Q: What is the target here?

A: It is a nucleotidyl transferase AbiEii/AbiGii toxin family protein from Micromonospora, and the sequence shown may be only one domain of it. The binder is a minibinder of 85 residues.

Q: These are the two sequences to start from.
Target: MEDLHLRLLQIGFAAGDDLGLVLAGGYALSAHELVDRPSRDIDFATATVLPLPVVAARLTEAYASAGFVARVIEATPRVARLMVLAGPLACEVDLLKEAIGPPASLAVGPVLAFEDAIGLKV
Starting binder: SERERRRRLRELRRLADEFLDAYERALRAKKRGSPDFERKSDELFRALERLMRAAAEAPEASARDLRELKGELFRKIREVQRRVQ

Here is the predicted structure of the unmutated complex.
Amino acid sequence: MEDLHLRLLQIGFAAGDDLGLVLAGGYALSAHELVDRPSRDIDFATATVLPLPVVAARLTEAYASAGFVARVIEATPRVARLMVLAGPLACEVDLLKEAIGPPASLAVGPVLAFEDAIGLKV
Amino acid sequence: SERERRRRLRELRRLADEFLDAYERALRAKKRGSPDFERKSDELFRALERLMRAAAEAPEASARDLRELKGELFRKIREVQRRVQ
Repeated sequence: MEDLHLRLLQIGFAAGDDLGLVLAGGYALSAHELVDRPSRDIDFATATVLPLPVVAARLTEAYASAGFVARVIEATPRVARLMVLAGPLACEVDLLKEAIGPPASLAVGPVLAFEDAIGLKV
Repeated sequence: SERERRRRLRELRRLADEFLDAYERALRAKKRGSPDFERKSDELFRALERLMRAAAEAPEASARDLRELKGELFRKIREVQRRVQ
């Protein structure tokens, strides 16, 4: 995992317990150490009761407080997309609001259980 | 067409079964520290890609079938986990 992406994950996990962010997408699959493919985006899933546009705004603020330029590209009740800039580097951060089971506590942090990660990919 | 929908569902189920077989093989190889784990991991990824592609191509008429397939896949993944534990 690239250092920038790891930093952005850590900030997301620390942004607030009420946000309930759990690693999803390609990095979630890699974190289970069964497949290893590069990922360009960071994906979070959450079952929070907060409206997803609120979650996106809170996450944008967390990235800004850490010194990144971040903006919401899209925010709907079920999906949000942020763009985060770190000098010449850019990373899309996607949010998905879903009912999910208990996350796995892995070295990187809270990660979708494998069966949940697969269900969201299919 | 109803014939086309059923054919697509059969293909999705076949790909899901291939994914589950590849998943079990990869999980067992990892648990045992097998030297062919990387190859099993690649097979799992390819099986997942085929399943994802077929699911993404499914028309709206297949939406209920796809939701049911996801539920079956969730349960079967957990069954594999229990079997390998």

Q: Where on the target does the binder sit, and how does it hold on?

A: The site combines two stretches of the target. One runs from L29 through the loop residues E33, L34, V35, D36 and R37; the other runs from F114 to V122, the last residue shown. The binder lays three helices against them. Helix 1 places F19, Y23 and L27 near target residues L34, F114 and I118, with K30 by H32 and E33. Helix 2 covers L34, V35, R37, I118, K121 and V122. Helix 3 meets E115, I118 and V122. Structures and outcomes alike are computed, not measured: each verdict reflects how a structure prediction model scores the variant's interface, so real binding remains unknown.

Q: Start with K30E, near the end of helix 1. In the parent, K30 hydrogen-bonds to the backbone of target H32 and forms a salt bridge with target E33. If K30E goes into the binder, is the complex more or less stable?

A: Less stable, by a wide margin, in the prediction. The starting design remains the parent. The model no longer settles on a trustworthy placement, so there are no new contacts to read. The likely reason is charge: the replacement sets an acid beside the target's own acid, E33, where a salt bridge used to be.

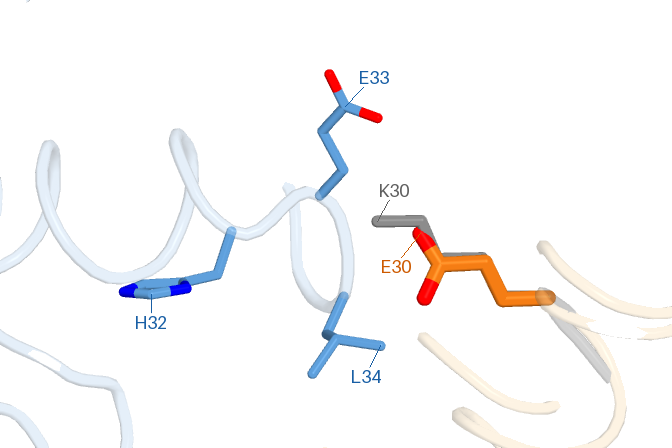
K30E in the binder, drawn on the parent's pose, with the old side chain gray, the new one orange and target residues H32, E33 and L34 blue. These views use one predicted model apiece and draw its polar contacts as dashes; some don't hold up in repeat predictions, and the text doesn't count them.

Q: Next is L73H, on helix 3, where L73 rests against target I118. Does the L73H variant bind the target weaker than the parent, or stronger?

A: Weaker, most likely, and the predicted drop is large. The parent is unchanged. The binding pose is lost along with the contact to I118. Histidine is more polar than leucine, which probably suits a greasy neighbor like I118 poorly.

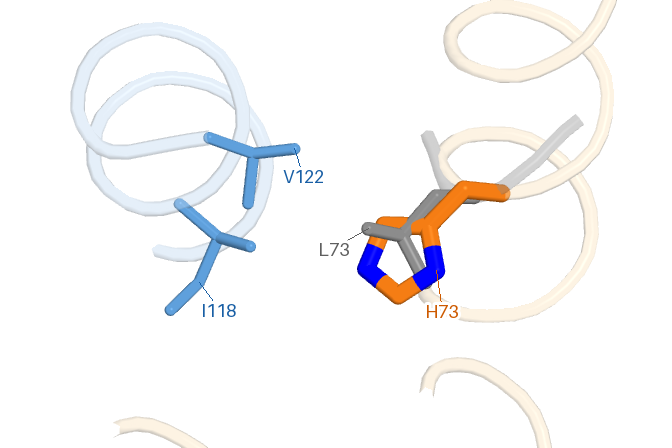
L73H in the binder, drawn on the parent's pose, with target residues I118 and V122.

Q: Also on helix 3, K70 hydrogen-bonds to the backbone of target V122 and lies against that residue. How does K70E change affinity for the target?

A: It probably lowers it, and steeply, according to the model. K70 stays in the parent. No reliable pose comes back, so what the glutamate might touch is unknown. The replacement turns a positive charge into a negative one, and that reversal is a plausible cause.

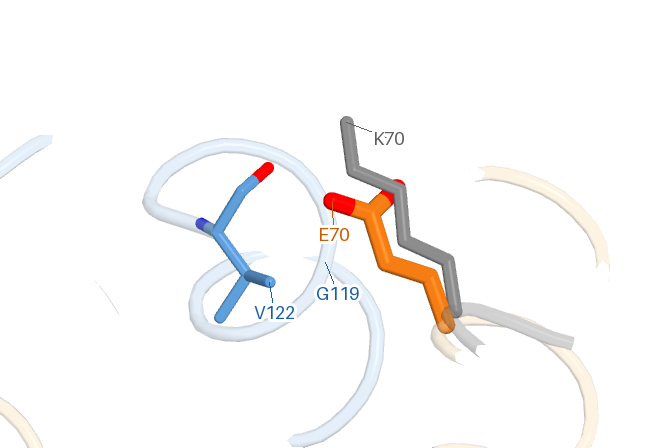
K70E in the binder, drawn on the parent's pose, with target residues G119 and V122.

Q: On helix 2, F37 packs against target L34. If F37W goes into the binder, is the complex more or less stable?

A: Less stable, and far less so, in the prediction. The parent keeps F37. Tryptophan is also aromatic and greasy, so loss of hydrophobic character is an unlikely explanation. Its larger size may be the trouble, though without a dependable pose that is only a guess.

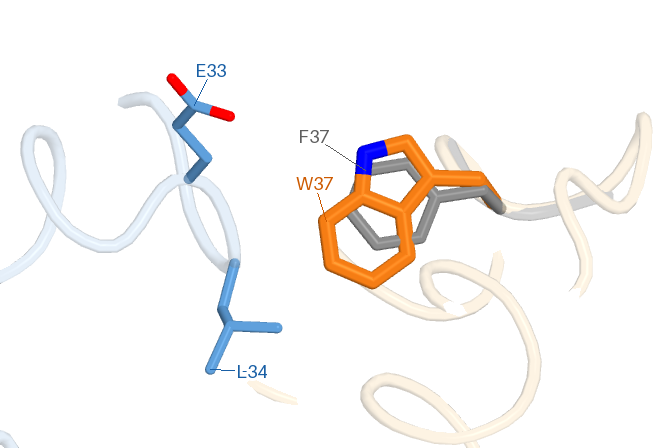
F37W in the binder, drawn on the parent's pose, with target residues E33 and L34.

Q: Back to position 70, this time with a small, neutral side chain: K70A. Does it bind the target weaker than the parent, or stronger?

A: Weaker, most likely, again by a large predicted margin. The lysine is retained. Alanine's side chain cannot make the hydrogen bond to the backbone of V122, and it is too short to replace much of the lysine's packing. Since alanine carries no charge, the failure of K70E need not be repulsion alone; losing the lysine may be costly in itself.

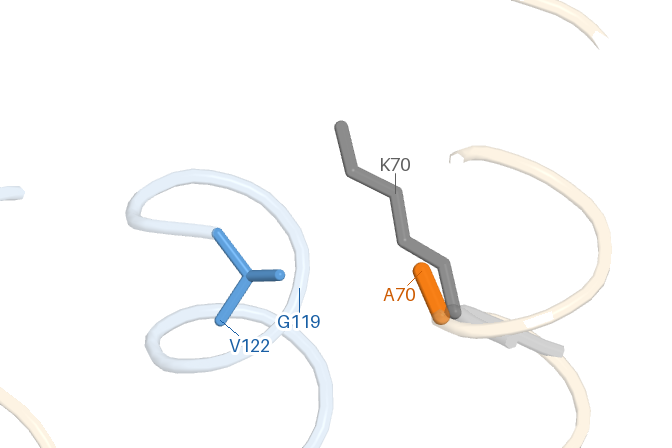
K70A in the binder, drawn on the parent's pose, with target residues G119 and V122.

Q: Position 73 also returns, with a milder replacement, L73M. How does it change affinity for the target?

A: It probably lowers it, with a large predicted loss. L73 stays. This one is hard to explain: methionine is greasy and close to leucine in size, yet the model finds no convincing pose. The contact with I118 does not account for such sensitivity.

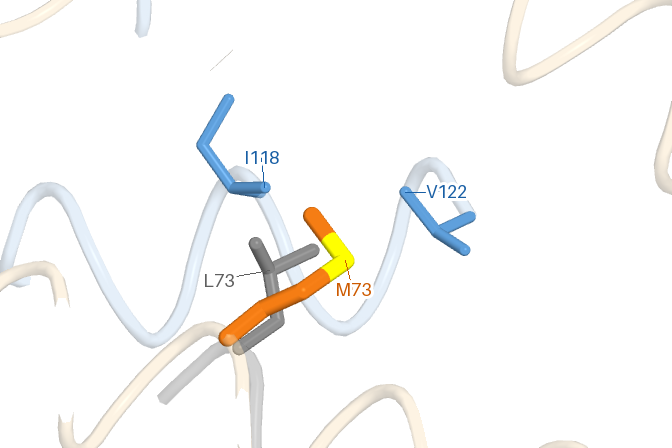
L73M in the binder, drawn on the parent's pose, with target residues I118 and V122.

Q: Further along helix 3, R78 packs against target E115. If R78K goes into the binder, is the complex more or less stable?

A: More stable, in the prediction, by a clear margin. K78 is carried forward, and the design containing it becomes the parent. Lysine keeps the positive charge beside the acidic E115, and it packs on the same residue as arginine did. That explains why the replacement is tolerated, but the contacts do not show why it is better.

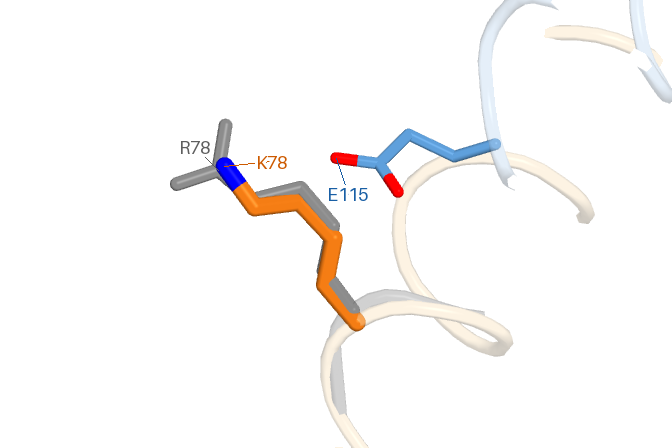
R78K in the binder, with target residue E115.

Q: With K78 in place, K30 hydrogen-bonds to the backbone of both H32 and E33 on the target and keeps its salt bridge with E33. Does K30M bind weaker than the parent, or stronger?

A: Weaker, most likely, and much weaker by the model's estimate. The parent holds on to K30. Methionine is long and flexible too, but it is uncharged and cannot form that salt bridge. Together with K30E, this suggests that a positive charge matters opposite E33.

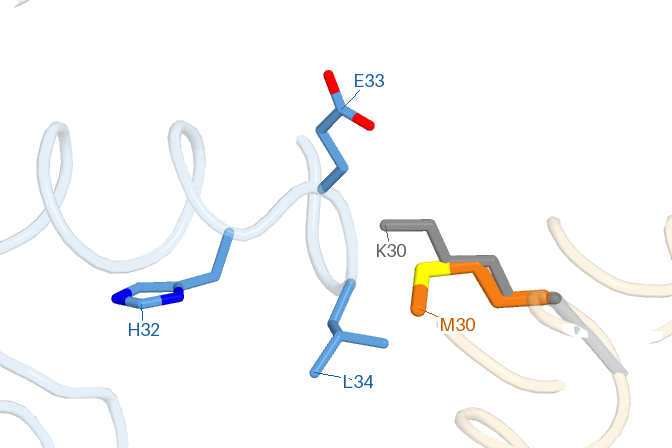
K30M in the binder, drawn on the parent's pose, with target residues H32, E33 and L34.

Q: On helix 2, L48 sits against target I118. How does L48F change affinity for the target?

A: It probably lowers it, and the predicted fall is large. L48 remains. Phenylalanine is just as greasy but bulkier, so a lack of room near I118 is a reasonable suspicion. The model offers no pose firm enough to confirm it.

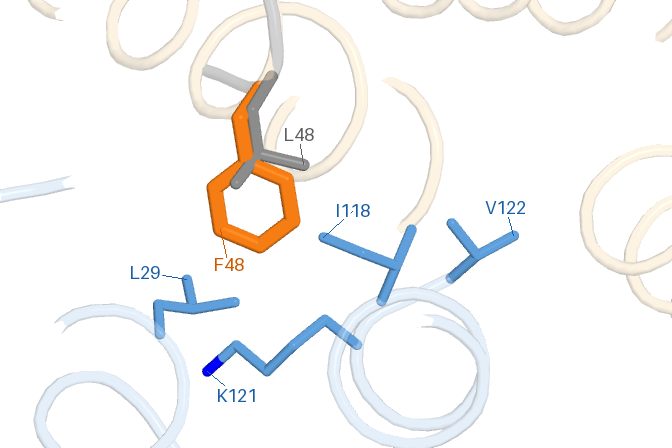
L48F in the binder, with target residues L29, I118, K121 and V122.

Q: Position 73 once more, now with a large aromatic: L73W. If it goes into the binder, is the complex more or less stable?

A: Less stable, with another large predicted drop. The parent still has L73. Tryptophan is much bigger than leucine and may not fit beside I118. Size cannot be the whole story at this position, because the similarly sized methionine fails as well.

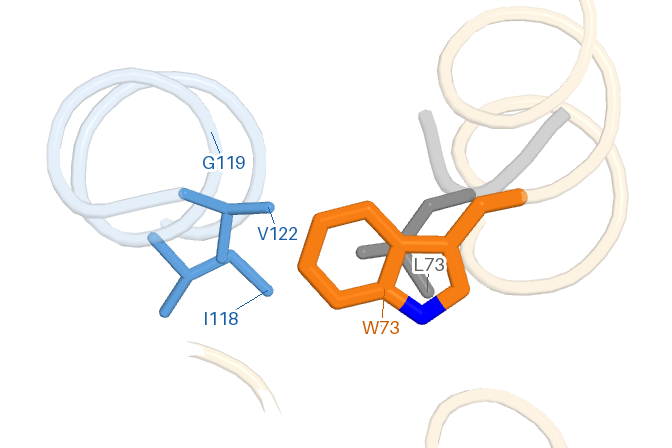
L73W in the binder, with target residues I118, G119 and V122.

Q: A26, on helix 1, makes only marginal contact with target L34. Does the A26M variant bind the target weaker than the parent, or stronger?

A: Weaker, most likely, and by a lot in the prediction. A26 is kept. A longer greasy side chain might have been expected to gain contact with L34, but the model loses confidence in the whole arrangement. The added bulk is the likeliest culprit.

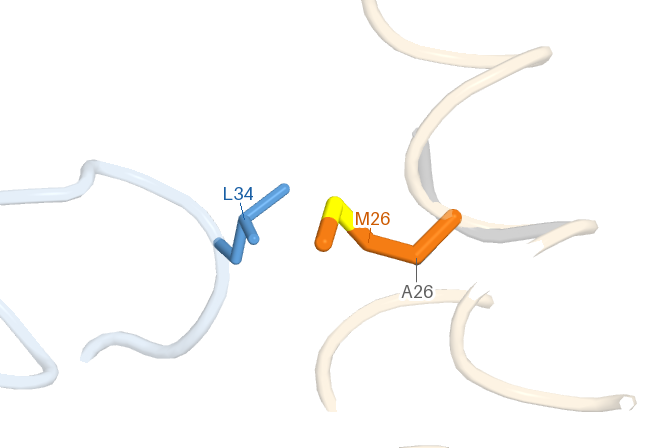
A26M in the binder, drawn on the parent's pose, with target residue L34.

Q: Near the end of helix 3, Q81 hydrogen-bonds to target E115. How does Q81E change affinity for the target?

A: It probably lowers it, and the modelled loss is large. Q81 stays in the parent. Glutamate is nearly the same size as glutamine but negatively charged, so it probably repels the acidic E115 where the neutral side chain could hydrogen-bond.

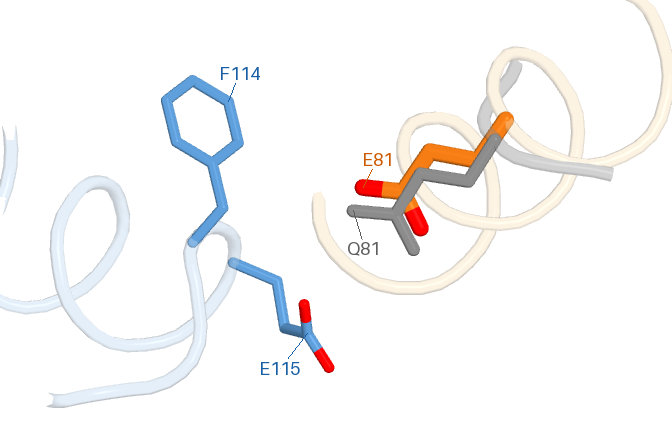
Q81E in the binder, with target residues F114 and E115.

Q: On helix 1, Y23 packs against L34 and F114 of the target. If Y23E goes into the binder, is the complex more or less stable?

A: Less stable, and severely so, in the prediction. The parent retains Y23. The replacement puts a charge where an aromatic ring had lain against two greasy residues, which is a poor chemical match. No credible binding pose survives.

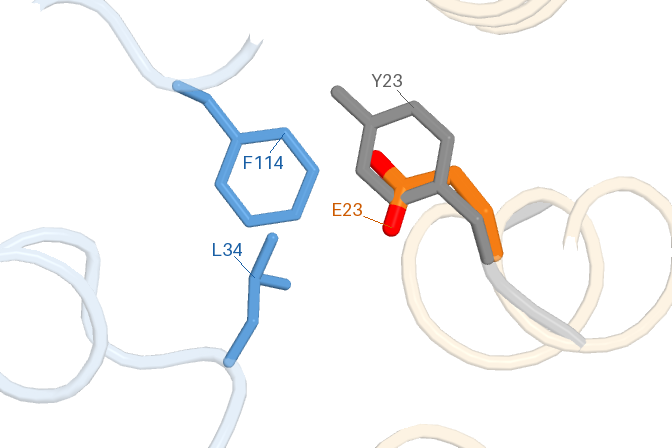
Y23E in the binder, drawn on the parent's pose, with target residues L34 and F114.

Q: Position 70 again, now with a greasy aromatic, K70F. Does it bind weaker than the parent, or stronger?

A: Weaker, most likely, with a large predicted loss. K70 is kept once more. Phenylalanine could in principle pack on V122, but its side chain can neither carry the lysine's charge nor make its hydrogen bond. Acidic, small and aromatic replacements have now all failed here.

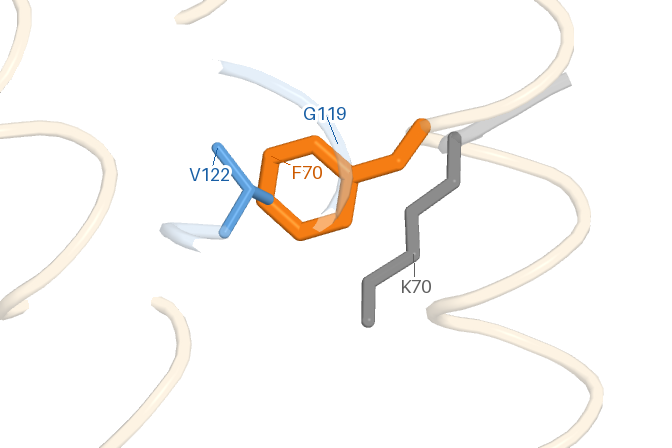
K70F in the binder, drawn on the parent's pose, with target residues G119 and V122.

Q: On helix 1, L27 packs against target L34. How does L27Y change affinity for the target?

A: It probably leaves it about unchanged, so the prediction gives no reason to adopt it, and the parent keeps L27. Tyrosine still packs on L34. Elsewhere, binder residues K30 and L44 gain packing on L34, and E49 gains a salt bridge with target R37. Against that, K30 loses its hydrogen bond to the backbone of E33, and L73 loses its contact with I118. These gains and losses may roughly cancel.

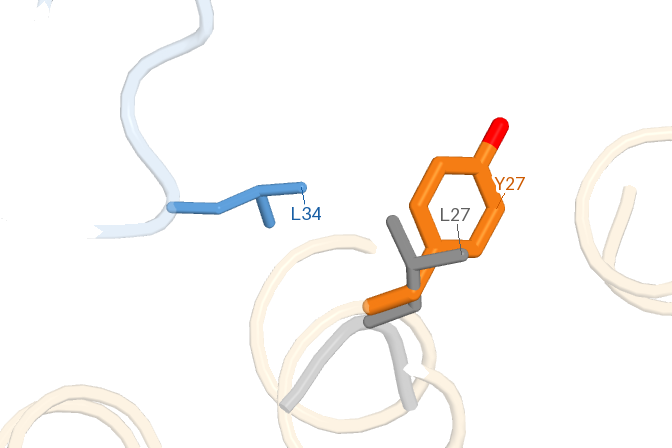
L27Y in the binder, with target residue L34.

Q: On helix 2, F45 packs against V35 and R37 of the target. If F45E goes into the binder, is the complex more or less stable?

A: More stable, in the prediction, by a clear margin. E45 joins K78 in the new parent. The glutamate still packs on V35 and now hydrogen-bonds to the backbone of D36, though it gives up the packing on R37. Nearby, E49 forms a salt bridge with R37, and K30 packs on L34. The new hydrogen bond is a plausible source of the gain. The other two contacts also appeared with L27Y, which brought no improvement, so they are weaker explanations.

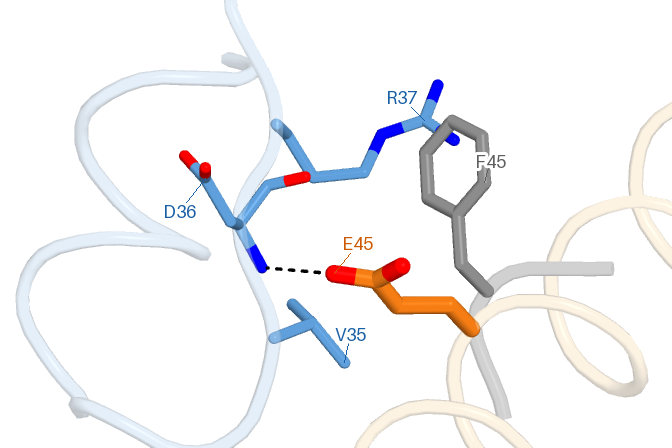
F45E in the binder, with target residues V35, D36 and R37.

Q: One more replacement at position 73, the small L73A. Does it bind the target weaker than the parent, or stronger?

A: Weaker, most likely, and far weaker in the prediction. The parent keeps L73. Here the loss can be read directly: alanine makes no lasting contact with the target, and neighboring I77 also loses its packing on I118. The side chain is probably too small to fill the space leucine occupied.

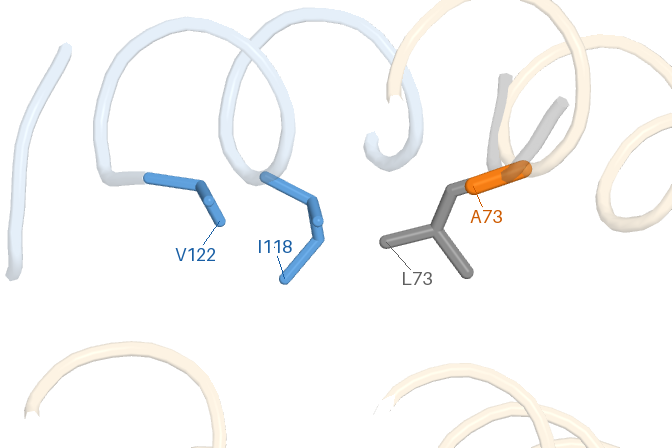
L73A in the binder, with target residues I118 and V122.

Q: Which design is best overall, then?

A: The parent carrying R78K plus F45E, which is predicted to bind far better than the starting design. Its sequence is below.
Best binder: SERERRRRLRELRRLADEFLDAYERALRAKKRGSPDFERKSDELERALERLMRAAAEAPEASARDLRELKGELFRKIKEVQRRVQ

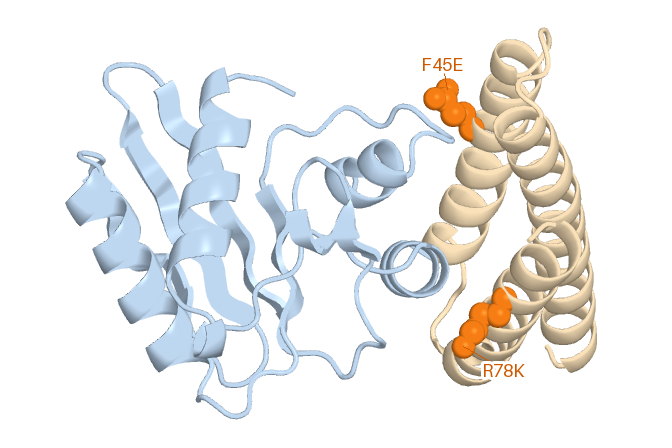
The whole final complex, with the target pale blue, the binder pale orange and the side chains that differ from the start shown as orange spheres.

Q: What does this target want from a binder?

A: The predictions favor greasy side chains of the right size over L34, F114 and I118, framed by charged and polar ones that suit the target's edges. L73 is the strictest position: histidine, methionine, tryptophan and alanine all fail there, so leucine should stay. F37, L48 and A26 each reject the one larger side chain tried, which argues against adding bulk. Y23 should not become acidic, while position 27 accepts leucine or tyrosine about equally.

For charge, the predictions favor lysine at 30, near E33, and at 70, by the backbone of V122. Near E115, they favor lysine over arginine at 78, for reasons the contacts leave open, and neutral glutamine over glutamate at 81. Acids are best kept away from E33 and E115, but they are not bad everywhere: glutamate at 45 is favored, probably for its hydrogen bond to the backbone of D36, and E49 can pair with R37. Other contacting residues, such as F19, S41 and I77, were never varied, so how much they matter remains untested.